The target is a DUF3168 domain-containing protein, and the binder is an antibody Fv with a heavy chain (HC) and a light chain (LC).

Target sequence: MTNAVNAVLAALQQAVKADTALTAALGPQGLSDRTVRPQRFPALVVGTVEARDFSTGEAEGAEILLTLEAWSAVSRREAEGLVAEVRRLADSLPEGLDGFRLVNFRHRRTTSRREVKTGLFVAEAGFRAVVE

Starting design: VH: QVQLVQSGAEVKKPGSSVKVSCKASGYNFSTSILEWVRQAPGQGLEWMGIIVVSLGYIDYNQRFKGRVTITADESTSTAYMELSSLRSEDTAVYYCARRQRSRRGGLDLWGQGTLVTVSS VL: DIVMTQTPLSLSVTPGQPASISCRSSQSLTDDDGNTLLHWYLQKPGQSPQLLIYEASKRFSGVPDRFSGSGSGTDFTLKISRVEAEDVGVYYCMQTIQRTSTFGQGTKLEIK

Computed backbone of the complex, before any changes:
Amino acid sequence: MTNAVNAVLAALQQAVKADTALTAALGPQGLSDRTVRPQRFPALVVGTVEARDFSTGEAEGAEILLTLEAWSAVSRREAEGLVAEVRRLADSLPEGLDGFRLVNFRHRRTTSRREVKTGLFVAEAGFRAVVE
Amino acid sequence: QVQLVQSGAEVKKPGSSVKVSCKASGYNFSTSILEWVRQAPGQGLEWMGIIVVSLGYIDYNQRFKGRVTITADESTSTAYMELSSLRSEDTAVYYCARRQRSRRGGLDLWGQGTLVTVSS
Amino acid sequence: DIVMTQTPLSLSVTPGQPASISCRSSQSLTDDDGNTLLHWYLQKPGQSPQLLIYEASKRFSGVPDRFSGSGSGTDFTLKISRVEAEDVGVYYCMQTIQRTSTFGQGTKLEIK
């Protein structure tokens, strides 16, 4: 379970680091898995992650529900743009992950808002991964 | 034919503004990463700013922040750089250039340049 | 900002002889994946700059093999094995490792 989550997150991190548009905006570190609110913007961070057993009688598997958060100090459009690029990358993640096979990786929903207290914009993108 | 075509030369008075256009053709503008670079007469290249069109991300060299505005119009495949409060030191050739999409590469496509002359 | 320092600022070369241009950065240009984000351009007289070398050592499409780039970290070199008349112009190095890109001040190459 934990190893499967780490494999999916590592694949996302590598895809982000390889994307020129995302790295031009985010800097070389790309997708962050930190628990502290970002200090530099724009930023892309891992939000909630939930994993559960998704085994069948034929194979062991895991279902992973994860949220990525795109933060902008400038605009809702910038935050949504980061999510759109991540969705594009998600469609091309490799099937072979270290020790796992990525059966599918699907975008579920995106919501965005402006935080009144800070004036920051955030877009939250939910994804569902199935690994075996 | 993949190219960036810039607007023509301009002569401006100090204190005014100039807006240089950069029209992309032969490739998908919405995936463009475009940068603006200037070159004063007899001088080197100076990076001014960047736009990542797909993200709406814009950033500027701190030296020009406050006087430079970079925008894009996807419907016409055209990027713009506007420099305000012009001074004689702003006399230069202004280039737009595309950054390679693969990895964080160099500027592989350059416009022809736009001479902006600032004189009284 | 990362400062890029080129040496020499000017050189004059007899045709057929080699030339070497140095570029030094104030910080490492190597990313976490081992890529070196240093690029070289040639600006021929009256023309826009053109990309010669990207990622320190990769020749851009159409660039003659007499051009080569090397280096890592903070020290980089552009070499021309046999200078030709068409190589006249100003050479620039550029870093793209930070959000704000910077150029070296340029090296003018002339033929003796």
């Amino acid at each position: 379970m934990t190893n499967a989550v780490n494999a999916v997150l590592a694949a996302l991190q590598q895809a982000v680091k390889a994307d020129t548009a995302l790295t031009a905006a985010l800097g070389p570190q790309g997708l962050s898995d930190r628990t502290v609110r970002p200090q530099r913007f724009p930023a892309l961070v891992v939000g909630t992650v939930e994993a559960r057993d998704f085994s069948t009688g034929e194979a062991e598997g895991a279902e992973i529900l994860l949220t990525l958060e795109a933060w902008s100090a400038v605009s809702r459009r910038e935050a949504e743009g980061l999510v759109a690029e991540v969705r594009r990358l998600a469609d091309s993640l490799p099937e072979g992950l270290d020790g796992f096979r990525l059966v599918n990786f699907r975008h579920r929903r995106t919501t965005s808002r402006r935080e009144v207290k800070t004036g920051l914009f955030v877009a939250e993108a939910g994804f569902r991964a199935v690994v075996e | 034919q993949v190219q960036l075509v810039q607007s023509g030369a301009e002569v401006k008075k100090p204190g005014s503004s100039v807006k240089v256009s950069c029209k992309a053709s032969g490739y998908n503008f919405s995936t463009s990463i475009l940068e603006w670079v200037r070159q004063a007469p007899g001088q080197g290249l100076e990076w001014m700013g960047i736009i990542v069109v797909s993200l709406g991300y814009i950033d500027y060299n701190q030296r020009f922040k406050g006087r430079v505005t970079i925008t894009a119009d996807e419907s016409t495949s055209t990027a713009y750089m506007e420099l305000s409060s012009l001074r004689s030191e702003d006399t230069a050739v202004y280039y737009c250039a595309r950054r390679q999409r693969s990895r964080r590469g160099g500027l592989d496509l350059w416009g022809q340049g736009t001479l902006v002359t600032v004189s009284s | 900002d990362i400062v890029m320092t080129q040496t020499p600022l000017s050189l004059s070369v007899t045709p057929g002889q080699p030339a070497s241009i140095s570029c030094r950065s104030s910080q490492s240009l190597t990313d976490d994946d081992g890529n070196t984000l240093l690029h070289w351009y040639l600006q021929k007289p009256g023309q826009s700059p053109q990309l010669l070398i990207y990622e320190a050592s990769k020749r851009f499409s159409g660039v003659p093999d007499r051009f080569s780039g090397s280096g890592s970290g903070t020290d980089f070199t552009l070499k021309i094995s046999r200078v030709e008349a068409e190589d006249v112009g100003v050479y620039y190095c550029m870093q793209t490792i930070q959000r704000t890109s910077t150029f070296g001040q340029g090296t003018k190459l002339e033929i003796k």

The site is mostly helical. It takes in the target's alanine-rich stretch from Gln14 to Pro28, a loop from Arg40 to Pro42, and a helix face from Arg77 to Glu85. Binder residues are marked HC or LC, and all others belong to the target. Numbering is sequential along each chain. All structures and effects here come from computational prediction, not measurement.

## Mutant 1: three CDR-H2 positions

HC Val52Leu, HC Val53Gly and HC Tyr57Ser are made together. In the starting design, HC Val52 rests on Ala21, the HC Val53 backbone hydrogen-bonds to Arg77, and HC Tyr57 lies against Ala25 and Pro42. Against the target, this mutant is predicted to perform worse than the start, which remains the running best. It has no reliable pose, so contacts cannot explain the loss.

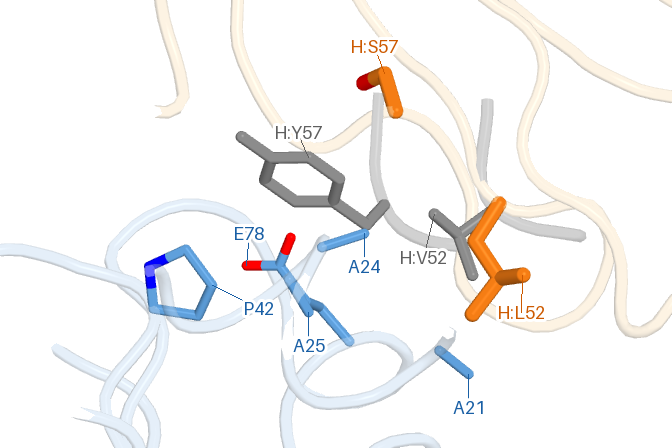
HC Tyr57Ser and HC Val52Leu near Ala21, Ala25 and Pro42, with old side chains gray, new ones orange and target residues blue. Throughout, dashed lines are the polar contacts of just the one model drawn; the description keeps to bonds found in a majority of the models.

## Mutant 2: three loops

This mutant combines HC Tyr57Leu, HC Arg104His and LC Ile97Val. The tyrosine covers Ala25 and Pro42, the arginine leans on Thr23, and the isoleucine grazes Pro28. By the model's reckoning, it is a weaker binder than the running best. Its placement is uncertain, and no single substitution can be blamed.

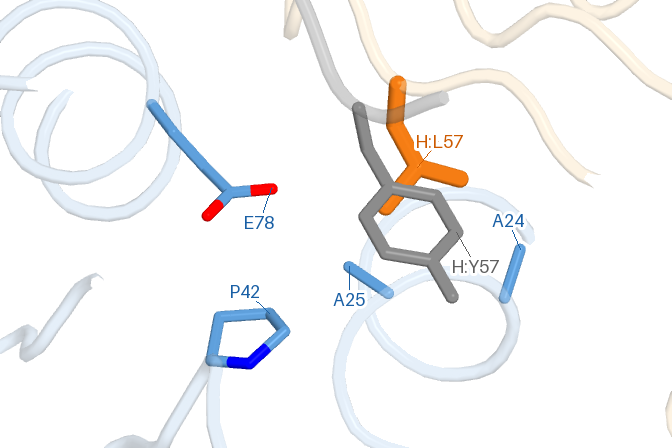
HC Tyr57Leu beside Ala24, Ala25, Pro42 and Glu78.

## Mutant 3: HC Tyr57Arg

HC Tyr57Arg alone replaces the ring over Ala25 and Pro42. The mutant shows poorer predicted binding. No dependable pose emerges, but a flexible, charged side chain is probably a poor substitute for a flat ring on this nonpolar patch.

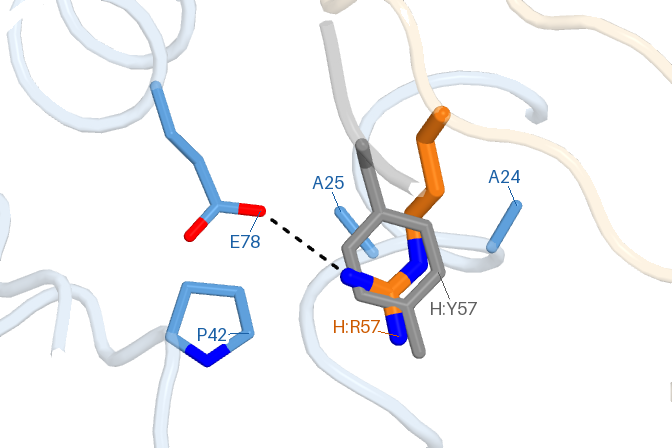
HC Tyr57Arg beside Ala24, Ala25, Pro42 and Glu78.

## Mutant 4: HC Gln100Ser

HC Gln100Ser shortens a CDR-H3 residue that only brushes Thr20. Our model estimates that it boosts binding, and it becomes the running best. The serine is just as marginal a contact. Elsewhere, LC Arg99 gains packing against Ala25 and HC Leu55 loses it against Ala21. These shifts do not clearly explain the gain.

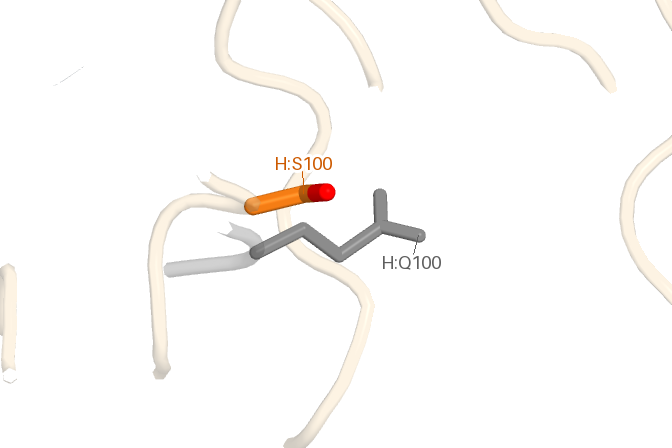
HC Gln100Ser, with no target residue near enough to draw.

## Mutant 5: CDR-H1 and CDR-H2

The substitutions are HC Ile33Val, HC Gly56Gln and HC Tyr57Phe. The isoleucine sits on Thr20 and Ala21, the glycine just reaches Arg77, and the tyrosine covers Ala25 and Pro42. The mutant is predicted to perform on par with the running best and is not kept.

The valine holds only Ala21, the glutamine lies against Arg77, and the phenylalanine covers Ala24, Ala25 and Pro42. HC Arg101 loses its backbone hydrogen bond to Thr20. The tyrosine's hydroxyl seems dispensable, although gains and losses may be cancelling.

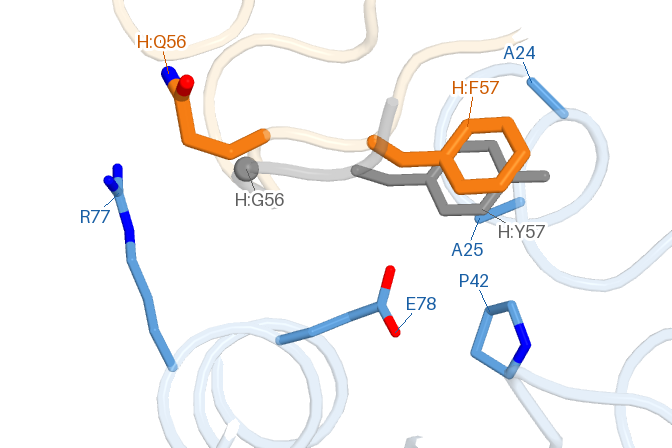
HC Tyr57Phe and HC Gly56Gln near Ala24, Ala25, Pro42 and Arg77.

## Mutant 6: HC Arg99Ser

HC Arg99Ser cuts back a CDR-H3 side chain that rests on Thr20. By the model's reckoning, the mutant is a far weaker binder than the running best. It cannot be placed reliably. Serine may be too short to reach Thr20 or to support the loop as arginine could.

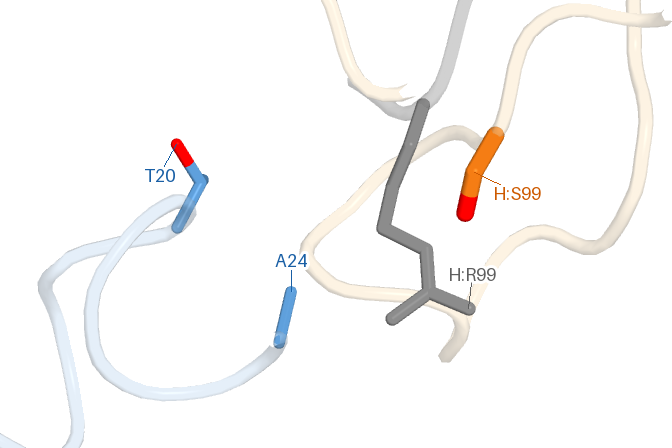
HC Arg99Ser near Thr20 and Ala24.

## Mutant 7: three larger side chains

HC Ile33Phe, HC Val53Ile and HC Ser54Lys come together. HC Ile33 contacts Thr20 and Ala21, HC Val53 now only grazes Arg77, and HC Ser54 hydrogen-bonds to Glu85. The mutant shows much poorer predicted binding, with no trustworthy pose. The phenylalanine may crowd the helix, or the lysine may fit badly despite the opposite charge on Glu85, but neither is tested alone.

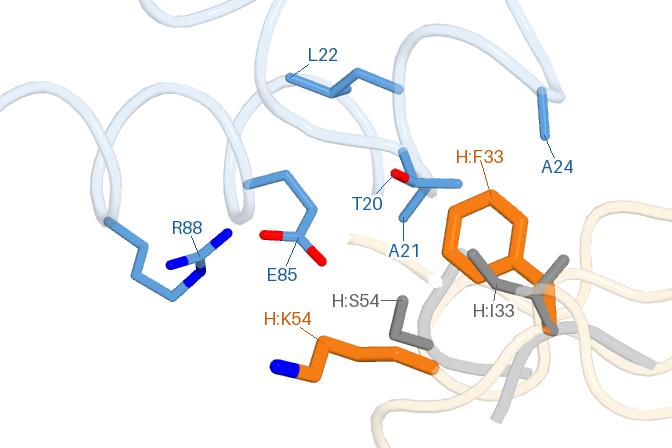
HC Ser54Lys and HC Ile33Phe laid onto the earlier design's pose, near Thr20, Ala21, Glu85 and Arg88.

## Mutant 8: CDR-H1, CDR-H2 and CDR-L3

This mutant carries HC Asn28Thr, HC Leu55Ile and LC Gln98Lys. The asparagine has no stable contact, the leucine lies on Gly81, Leu82 and Glu85, and the glutamine brushes Pro28. Our model estimates that the set greatly boosts binding, and all three pass into the running best.

The isoleucine keeps the leucine's contacts and adds Ala21 and Leu22, while the other two new residues make no lasting contact. Arg77 regains a hydrogen bond with the HC Val53 backbone and a salt bridge with framework residue HC Glu74. A plausible reason for the gain is that isoleucine's branching lets it fit against both helices at once.

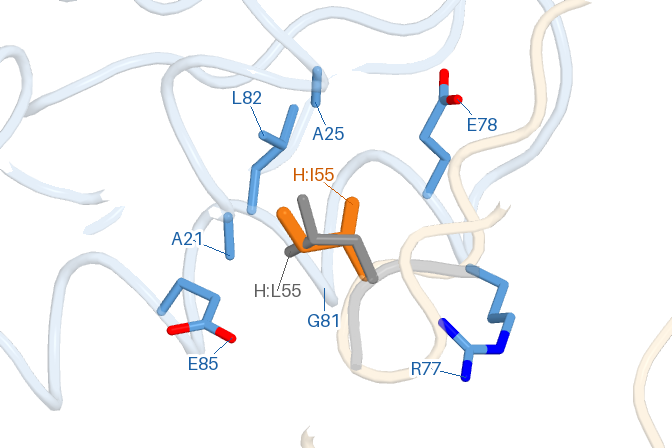
HC Leu55Ile among Ala21, Gly81, Leu82 and Glu85.

## Mutant 9: LC Asp32Glu

LC Asp32Glu lengthens a CDR-L1 acid that scarcely reaches Lys17. Predicted performance is level with the running best, which stands. The glutamate forms a salt bridge with Lys17, perhaps adding little because LC Asp33 already pairs with that lysine.

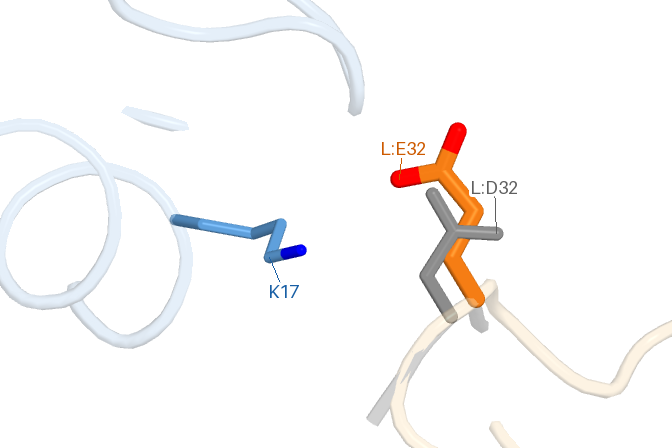
LC Asp32Glu beside Lys17.

## Mutant 10: CDR-H2, CDR-H3 and CDR-L1

HC Tyr57Ile, HC Arg99Ser and LC Asp33Gly are combined. The tyrosine now covers Ala24, Ala25 and Pro42, the arginine rests on Thr20, and the aspartate hydrogen-bonds to Gln14 and pairs with Lys17. The model rates this a far weaker binder than the running best and finds no reliable pose. HC Arg99Ser, costly alone in mutant 6, could account for the drop, so the other two cannot be judged.

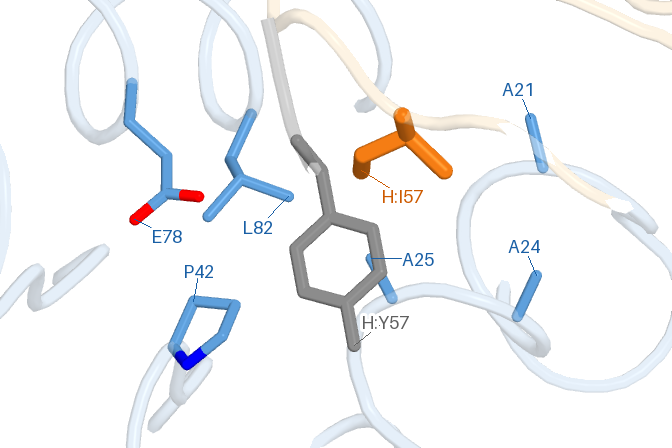
HC Tyr57Ile near Ala24, Ala25 and Pro42.

## Mutant 11: HC Tyr57Arg in a new background

HC Tyr57Arg now sits alongside HC Ile55, replacing the ring over Ala24, Ala25 and Pro42. The mutant shows far poorer computed binding. The arginine keeps Ala25 and forms a salt bridge with Glu78, but gives up Ala24 and Pro42. HC Ile55 also trades Ala21 and Leu22 for Glu78. The new charge pair apparently cannot repay the lost nonpolar packing.

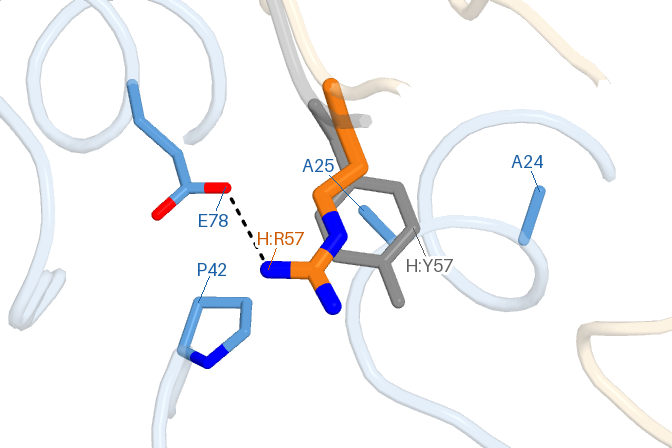
HC Tyr57Arg with Ala24, Ala25, Pro42 and Glu78.

## Mutant 12: HC Thr28Asn

HC Thr28Asn restores the starting residue where threonine makes no stable contact. Our model estimates that binding is essentially unchanged, and the running best keeps threonine. The asparagine also stays off the target, so this position probably contributes little to the gain in mutant 8.

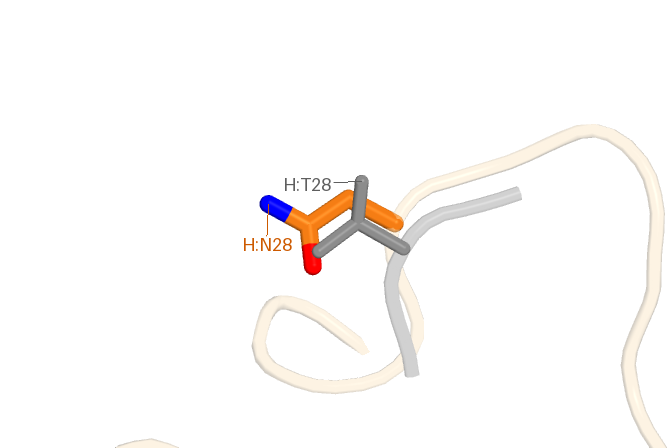
HC Thr28Asn, with no target residue near enough to draw.

## Mutant 13: CDR-H1, CDR-H2 and CDR-L2

HC Thr28Asn and HC Tyr57Arg are joined by LC Lys58Asn. Of the old residues, only the tyrosine steadily touches the target, at Ala24, Ala25 and Pro42. The mutant is predicted to perform far worse than the running best. The arginine again contacts Ala25 and pairs with Glu78, while HC Ile55 leaves Ala21 and Leu22. Neither asparagine engages the target, and the likeness to mutant 11 points to the missing ring.

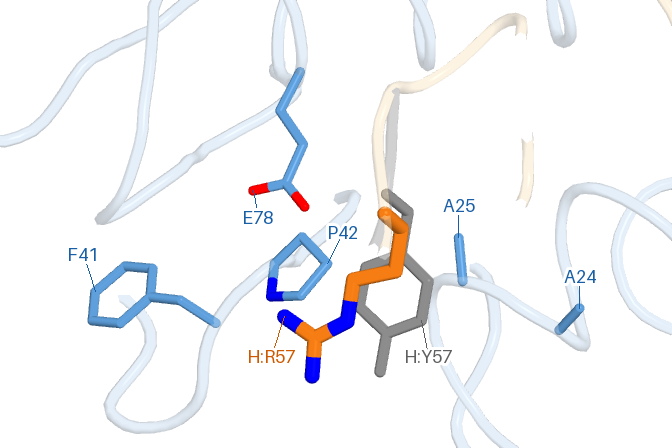
HC Tyr57Arg near Ala25, Phe41, Pro42 and Glu78.

## Mutant 14: LC Asp33Glu

LC Asp33Glu extends the acid that hydrogen-bonds to Gln14 and pairs with Lys17. By the model's reckoning, the mutant is about as good a binder as the running best, and it is not adopted. The glutamate loses Gln14 but keeps the salt bridge and lies along Lys17, suggesting that either length of acid serves.

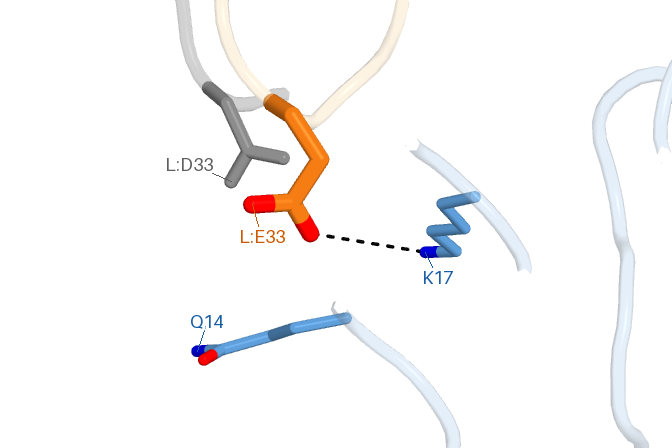
LC Asp33Glu beside Gln14 and Lys17.

## Mutant 15: two prolines and a reversion

The substitutions are HC Ser54Pro, HC Arg103Pro and LC Lys98Gln. The serine hydrogen-bonds to Glu85, and the other two have no lasting contact. The mutant shows better predicted binding and becomes the running best.

HC Pro54 rests against Glu85 in place of the hydrogen bond, while HC Pro103 and LC Gln98 stay off the target. HC Arg104 gains a hydrogen bond to the Lys17 backbone, and LC Asp33 loses its bond to Gln14. The prolines may stiffen their loops in a suitable shape, though no substitution is isolated.

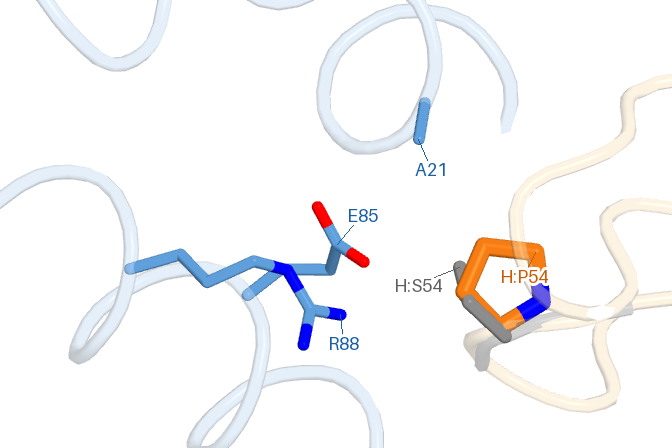
HC Ser54Pro near Ala21, Glu85 and Arg88.

## What the predictions favor

Mutant 15 ranks highest overall and is predicted to bind far better than the start. It differs by HC Asn28Thr, HC Ser54Pro, HC Leu55Ile, HC Gln100Ser and HC Arg103Pro.

Final design: VH: QVQLVQSGAEVKKPGSSVKVSCKASGYTFSTSILEWVRQAPGQGLEWMGIIVVPIGYIDYNQRFKGRVTITADESTSTAYMELSSLRSEDTAVYYCARRSRSPRGGLDLWGQGTLVTVSS VL: DIVMTQTPLSLSVTPGQPASISCRSSQSLTDDDGNTLLHWYLQKPGQSPQLLIYEASKRFSGVPDRFSGSGSGTDFTLKISRVEAEDVGVYYCMQTIQRTSTFGQGTKLEIK

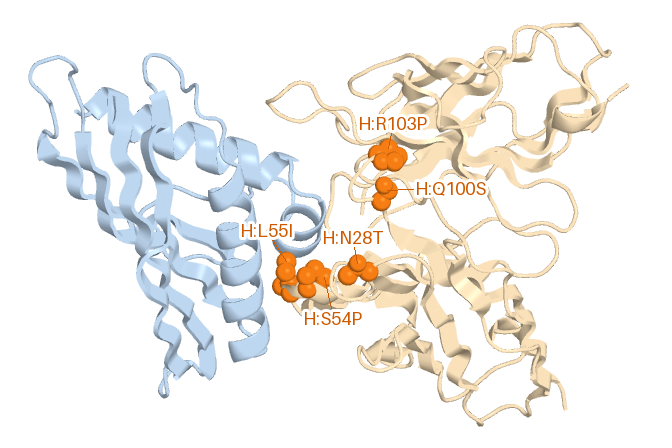
The final complex, with the target pale blue, the binder pale orange and side chains that differ from the start as orange spheres.

The predictions favor a nonpolar core built on CDR-H2. It has an aromatic ring at HC 57 over Ala24, Ala25 and Pro42, and probably benefits from isoleucine at HC 55 spanning the two helices. HC Ile33 and HC Val52 cover Ala21, and HC Arg99 is worth keeping on Thr20. Serine is preferred to glutamine at HC 100, while the prolines at HC 54 and HC 103 are supported only as part of a set.

Polar contacts surround this core. HC Glu74 pairs with Arg77, HC Arg101 with Asp19 and Glu85, and a CDR-L1 acid with Lys17, while LC Arg99 hydrogen-bonds to the target's backbone. Lengthening the CDR-L1 acids brings no predicted gain. The predictions argue against shortening HC Arg99 to serine, enlarging HC 33, 53 and 54 together, or trading the ring at HC 57 for arginine, even when that adds a salt bridge.